The target was thioredoxin from Streptomyces.

Target sequence: MSDSSPARAAAPVLDVWCELQCPDCRDALDDLRALRARYGDRLELRLRHFPLEKHKHAFAAAQACEEAAEQGQGWAYAEAVLGRVEELSRAGEPFLIEVARELGLDAEEFDTALIDGRHILIVDADQAEGKAIGVTGTPTYVIDGERLDGGKSQEGLRERVEEIVDRLLAGQDG

Starting minibinder: SYARRKFQRLLELIATSGSEARSVMLRQLEKELTDEDFRAEYRRQAADPENRAQLKAVIEAMRGNPRAYRVLRAVLALAQ

Modelled complex:
């Protein structure tokens, strides 16, 4: 899930490998908001799906997030679901549909999208790529080919991302 | 009732979708049939007389699709 890329001198991309039933990904939201506030369009945040097998509703939530992105509200949806992760754990897909309705998304299209598998291949492809590059938990950040594991501890992780971004942007100013 | 509506909708979509979408739905259904919680839910849904009648109708409609036939019959068998 991502915005369109700009033409030349594209902004650095931070891939955020996460899943929407993960409390650690919820805990990362403040850092992601801070990164967005600090860099604006000079840093692209891209959500990469990595549903953990132990989280019963994570795969459905990833599909829901892709549908929300198709309707123009991918990050807003992801943040709304993560902010209420216990409700997702209790209620599952009905909760995912309710969040879509609260955001003004097309809830009937959303309901169908959770059943007809239209986003399964995108989620599967993300998960396969994550595994191939060594992602084993969420959240995991990847930027400039460097993988930063946030699943054990997120202490200092935003600062490390900022260090990398600042270095990349300084090189672009050249 | 969400589970009942979802099951009925899944059967409808399998019956009316193109071959690529159907294949993806069947693959997901096969995956879910390896999970005890999903199996229990499918057993409940396939035991409902209206759902069972719909399931049998879709199985018959899918007799020319070996994968669909096999997978849907596995769902039907859960409630026997």

Every structure and outcome here was computed, and none was measured.

The first mutant changed binder lysine 6 to asparagine: by prediction, probably a far worse binder. In helix 1, Lys6 had formed a salt bridge with target Glu93 and lain against target Ile115. Asparagine is shorter and uncharged, so it may have served neither role, but the mutant could not be placed reliably on the target.

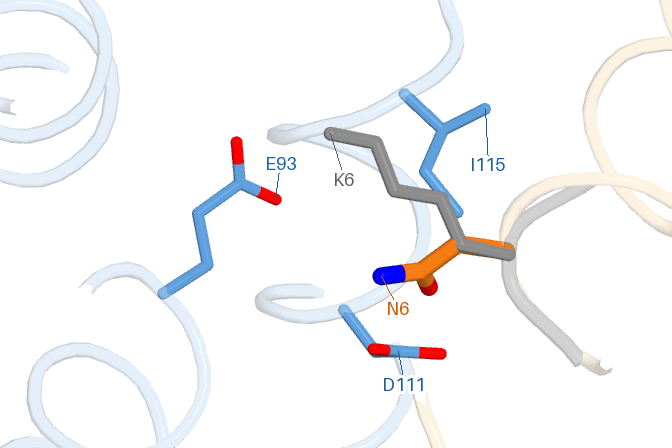
Lysine 6 to asparagine, with the old side chain gray, the new one orange, and target Glu93, Asp111 and Ile115 blue. Dashes in these pictures mark polar contacts in a single prediction; only those that persist from model to model count as bonds in the text.

With tyrosine 2 to asparagine and lysine 6 to asparagine together, the binder was expected to bind far less tightly than the parent, still the starting design. Tyr2, also in helix 1, had hydrogen-bonded to target Glu93 and rested against it, Pro94 and Ile97. No trustworthy complex emerged, and the Lys6 edit alone could have accounted for that.

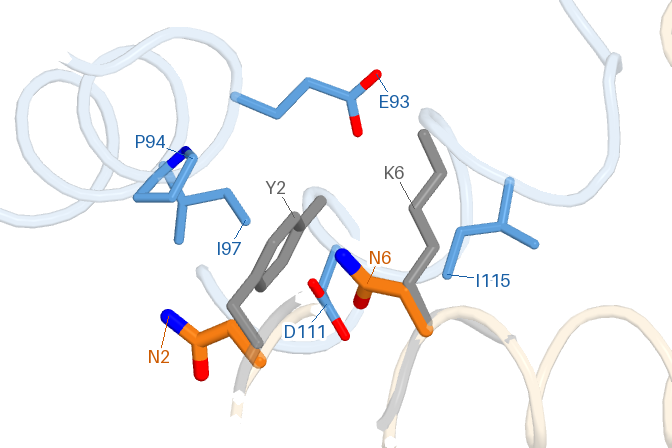
Tyrosine 2 and lysine 6 to asparagine, with target Glu93, Pro94, Ile97, Asp111 and Ile115.

Glutamate 32 to glutamine: a worse predicted binder. This helix 2 position made no lasting contact with the target in either form, so the contacts did not explain the loss.

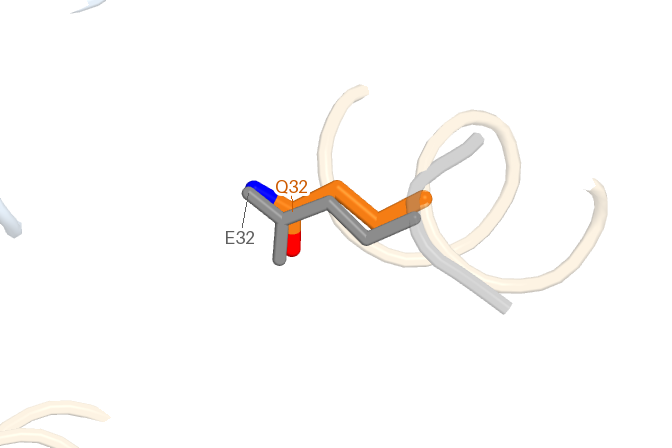
Glutamate 32 to glutamine, with no target residue close enough to draw.

The mutant combining binder tyrosine 2 to arginine and binder lysine 56 to glutamate was predicted to bind far more avidly, and it became the parent. Where tyrosine had offered a hydrogen bond to target Glu93, Arg2 formed salt bridges with both Glu93 and Asp111 and lay against Ile97 and Ile115. A long chain with a positive tip plausibly suited this patch of acids and hydrophobic side chains. Binder position 56, in helix 4, had no steady contact before or after.

The binder also shifted. Its Glu20 reached target Leu121, its Val24 traded target Gly117 for Phe59 and Asp124, and its Leu10 and Leu13 left target Ile115. This mutant could not separate the contributions of the two edits.

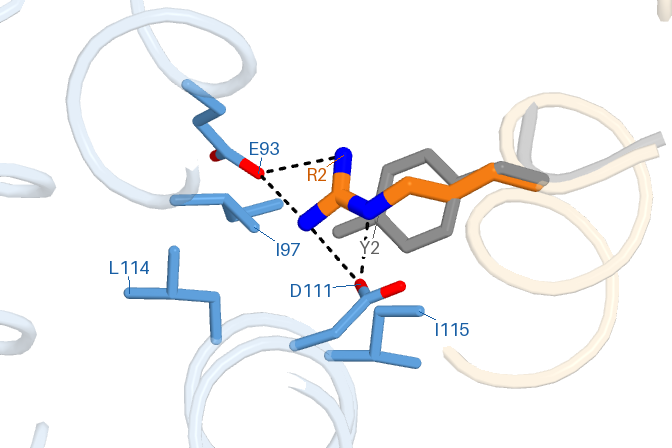
Tyrosine 2 to arginine, with target Glu93, Ile97, Asp111, Leu114 and Ile115.

Incorporating arginine 27 to lysine left predicted affinity about the same, and the parent was kept. Lysine preserved the salt bridge from helix 2 to target Asp124, suggesting that either positive side chain would serve. Binder Val24 lost touch with target Phe59 at no evident cost.

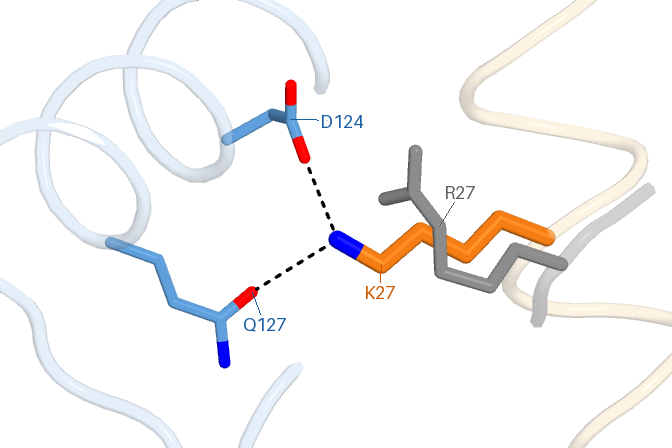
Arginine 27 to lysine, with target Asp124 and Gln127.

Arginine 2 to tryptophan pushed predicted binding sharply downward. The ring touched the same target residues as arginine, and Leu114 besides, but the salt bridges to Glu93 and Asp111 were gone. Covering this surface apparently could not replace pairing with its charges.

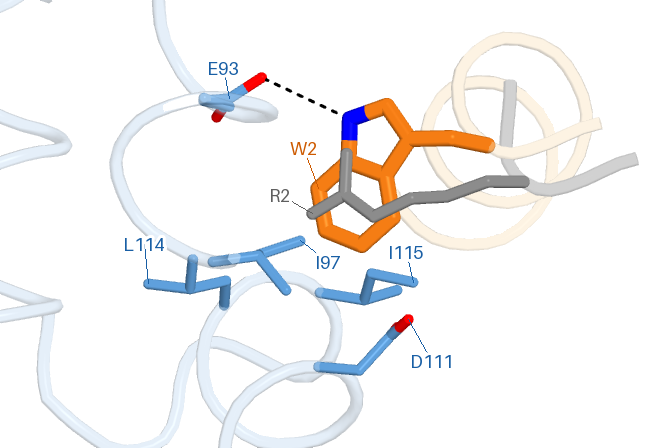
Arginine 2 to tryptophan, with target Glu93, Ile97, Asp111, Leu114 and Ile115.

Next came alanine 77 to aspartate: by prediction, probably a better binder, and the new parent. Neither residue at this helix 5 position held a contact with the target, so the interface offered no explanation for the gain.

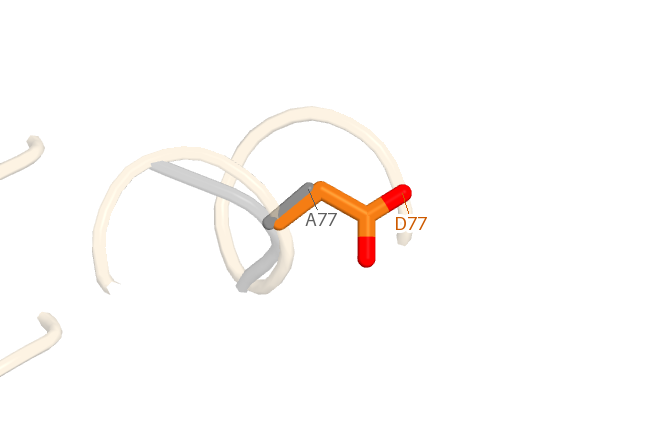
Alanine 77 to aspartate, with no target residue close enough to draw.

With arginine 2 to tyrosine and serine 23 to alanine, the binder was expected to bind much less tightly. Tyr2 resumed its hydrogen bond to target Glu93 and its place against Pro94 and Ile97, giving up both salt bridges. Position 23, in helix 2, had no steady target partner either way. The reversion was therefore the likelier cause, although it was not tested alone.

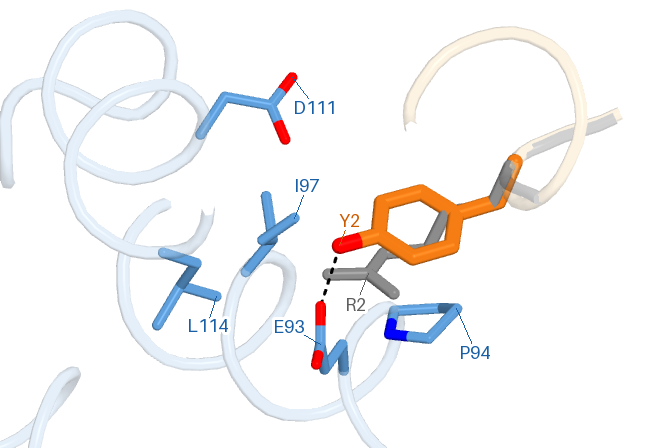
Arginine 2 to tyrosine, with target Glu93, Pro94, Ile97, Asp111 and Leu114.

Arginine 2 to lysine with phenylalanine 38 to tryptophan: a far worse predicted binder. In the parent, Arg2 had bridged two target acids, and Phe38 in helix 3 had leaned on target Lys56 and His57. The mutant had no dependable placement. Lysine may have lacked the breadth of arginine's forked tip, or tryptophan may have been too bulky, or both.

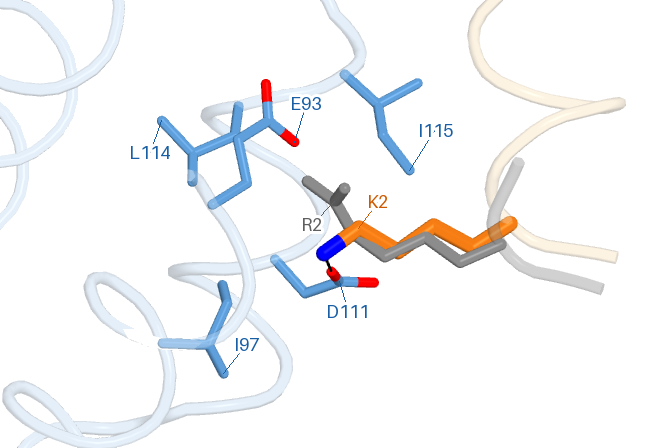
Arginine 2 to lysine, with target Glu93, Ile97, Asp111, Leu114 and Ile115.

The arginine 2 to asparagine mutant was predicted to bind far less avidly than the parent. Its position on the target was uncertain. A short, neutral amide cannot form salt bridges with target Glu93 and Asp111, and it presumably offered less surface to Ile97 and Ile115 as well.

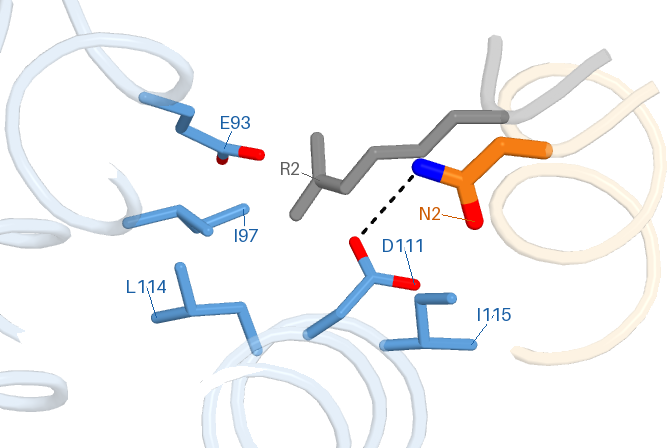
Arginine 2 to asparagine, with target Glu93, Ile97, Asp111, Leu114 and Ile115.

Incorporating arginine 9 to serine and glutamate 20 to alanine greatly reduced predicted affinity and left no convincing complex. Arg9, in helix 1, had rested on target Ile115. Glu20, in helix 2, had touched target Leu121 while sitting near the like charge of Asp124. Any relief of that repulsion was apparently outweighed, perhaps because both replacements were too small to maintain the packing. Neither edit could be blamed alone.

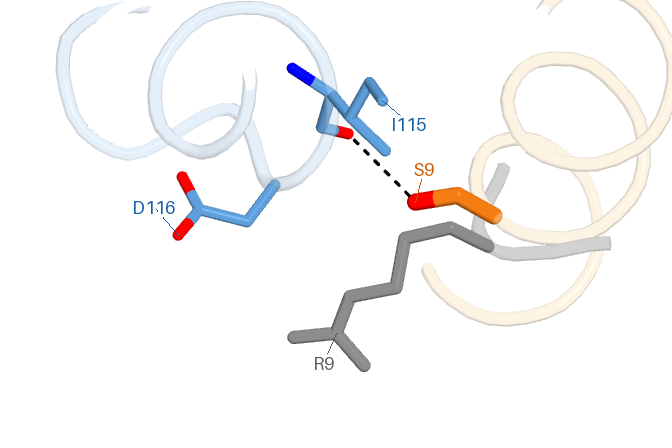
Arginine 9 to serine, with target Ile115 and Asp116.

Lysine 31 to glutamine moved predicted binding essentially nowhere, and the parent stayed. Lys31, in helix 2, had hydrogen-bonded to the backbone of target Glu53 and His55. Glutamine lost those bonds but remained against Glu53, while binder Arg27 gained a hydrogen bond to target Gln127. Either the backbone bonds mattered little or the new bond compensated.

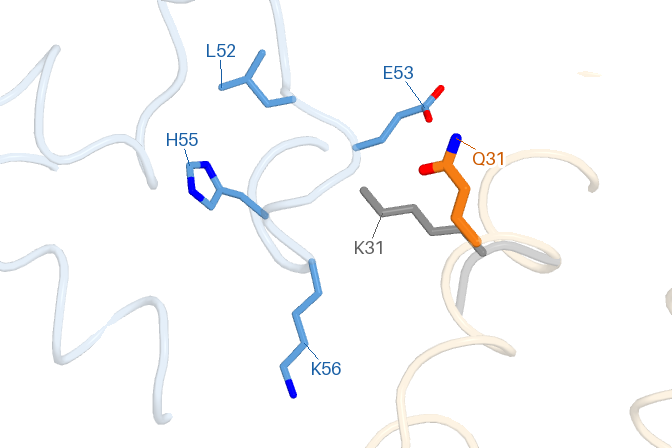
Lysine 31 to glutamine, with target Leu52, Glu53, His55 and Lys56.

Then came arginine 9 to methionine with phenylalanine 38 to leucine: by prediction, probably a worse binder. Where Arg9 had packed against target Ile115, Met9 only grazed it and Asp116. Leu38 merely brushed target Lys56, whereas the ring had met both Lys56 and His57. Target Ile115 also lost binder Arg2 and gained binder Arg5. Looser packing at either edited site could have caused the decline.

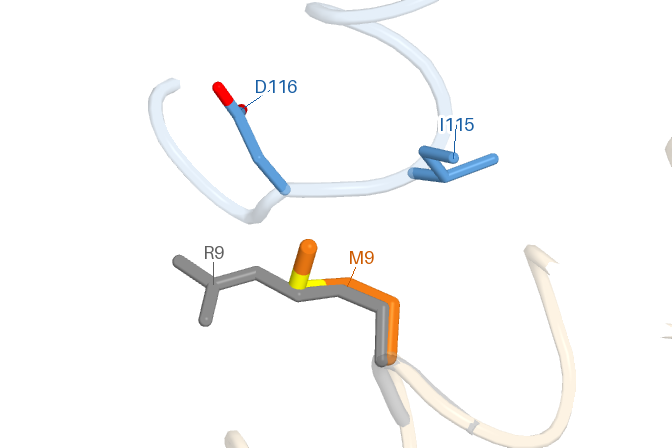
Arginine 9 to methionine, with target Ile115 and Asp116.

With arginine 2 to histidine, the binder was expected to bind far less tightly. His2 touched only target Pro94, abandoning both acids and both isoleucines. Shorter than arginine and mostly uncharged at neutral pH, histidine seemed to lack both the reach and the charge for this site.

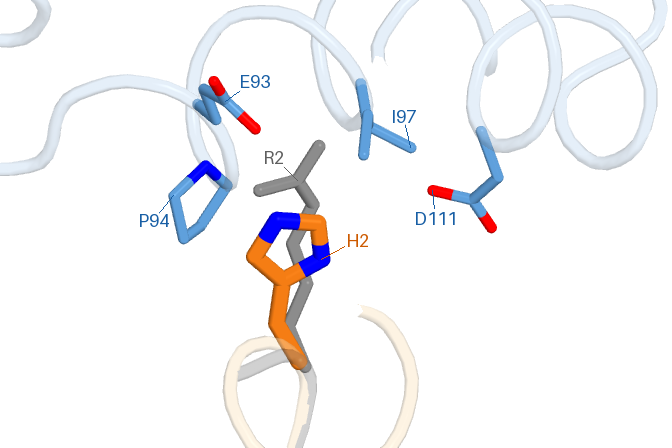
Arginine 2 to histidine, with target Glu93, Pro94, Ile97 and Asp111.

Lysine 31 to isoleucine: no real change in predicted binding, and no change of parent. Isoleucine stayed against target Glu53, though its side chain could not hydrogen-bond to the loop backbone. Elsewhere, binder Arg9 gained a salt bridge with target Asp116, and binder Lys6 left target Ile115. That both an amide and a hydrocarbon were tolerated suggested a permissive position.

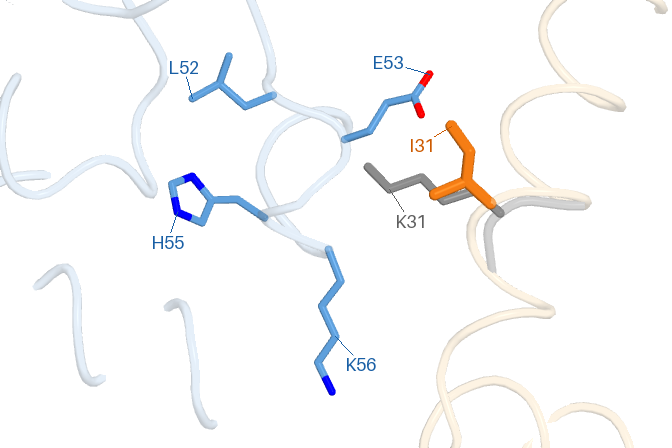
Lysine 31 to isoleucine, with target Leu52, Glu53, His55 and Lys56.

The mutant carrying lysine 6 to glutamate and arginine 9 to leucine was predicted to bind much less avidly than the parent. No reliable bound arrangement was found. Both original residues had touched target Ile115, and Lys6 had paired with target Glu93. Glutamate would probably repel that acid, and together the edits stripped positive charge from a helix facing an acidic surface, though their separate effects were unknown.

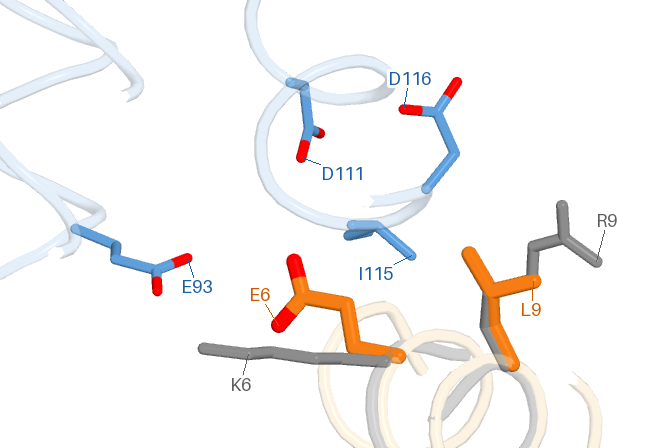
Lysine 6 to glutamate and arginine 9 to leucine, with target Glu93, Asp111, Ile115 and Asp116.

Incorporating lysine 6 to valine and aspartate 35 to glutamine steeply reduced predicted affinity, and the binder's placement became doubtful. Each edit removed one partner of a salt bridge: Lys6 had paired with target Glu93, and Asp35, in a binder loop, with target Lys56. Either loss, or both, might have been responsible.

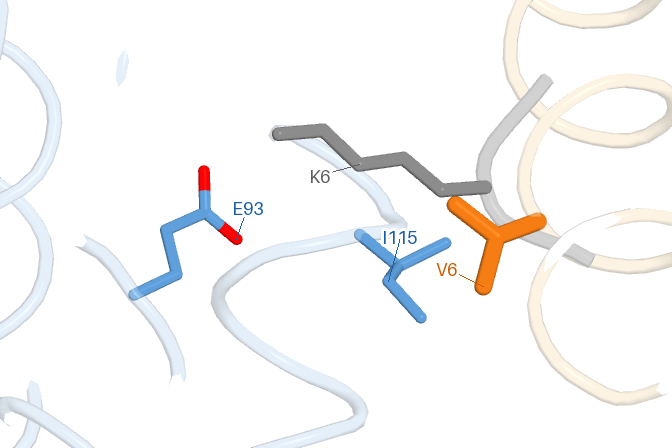
Lysine 6 to valine, with target Glu93 and Ile115.

The best design overall carried three binder edits: tyrosine 2 to arginine, lysine 56 to glutamate and alanine 77 to aspartate. It was predicted to bind far better than the starting design, and its interface was modelled with confidence.

Final sequence: SRARRKFQRLLELIATSGSEARSVMLRQLEKELTDEDFRAEYRRQAADPENRAQLEAVIEAMRGNPRAYRVLRAVLDLAQ

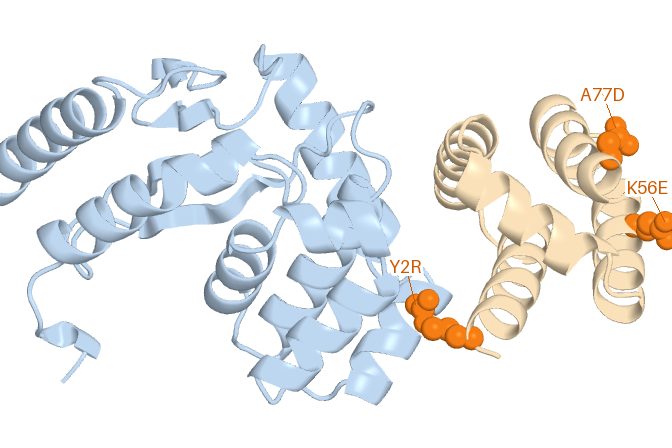
The final complex, with the target pale blue, the binder pale orange, and side chains that differ from the start as orange spheres.

The predictions favored long, positive side chains along binder helix 1, facing target Glu93, Asp111 and the neighboring isoleucines. Position 2 did best with arginine, which engaged both acids. Tryptophan, asparagine and histidine each fared far worse, as did tyrosine and lysine in paired edits. Lys6 paired with target Glu93, and every mutant lacking it fell sharply. Arg5 paired with target Asp111 but was never varied, and Arg9, on target Ile115, was replaced only in paired edits, all unfavorable.

In helix 2, the untested Ala21, Val24 and Met25 supplied hydrophobic contact with target Phe59, Ile120 and Leu121. Position 27 accepted arginine or lysine opposite target Asp124, and position 31 accepted lysine, glutamine or isoleucine. Binder Asp35, Asp37 and Phe38 met target Lys56 with negative charges and an aromatic ring, although none was tested alone. Overall, the predictions favored keeping charged partners together with the packing around them, and disfavored shortening, neutralizing or reversing the positive side chains that helix 1 presented to the target.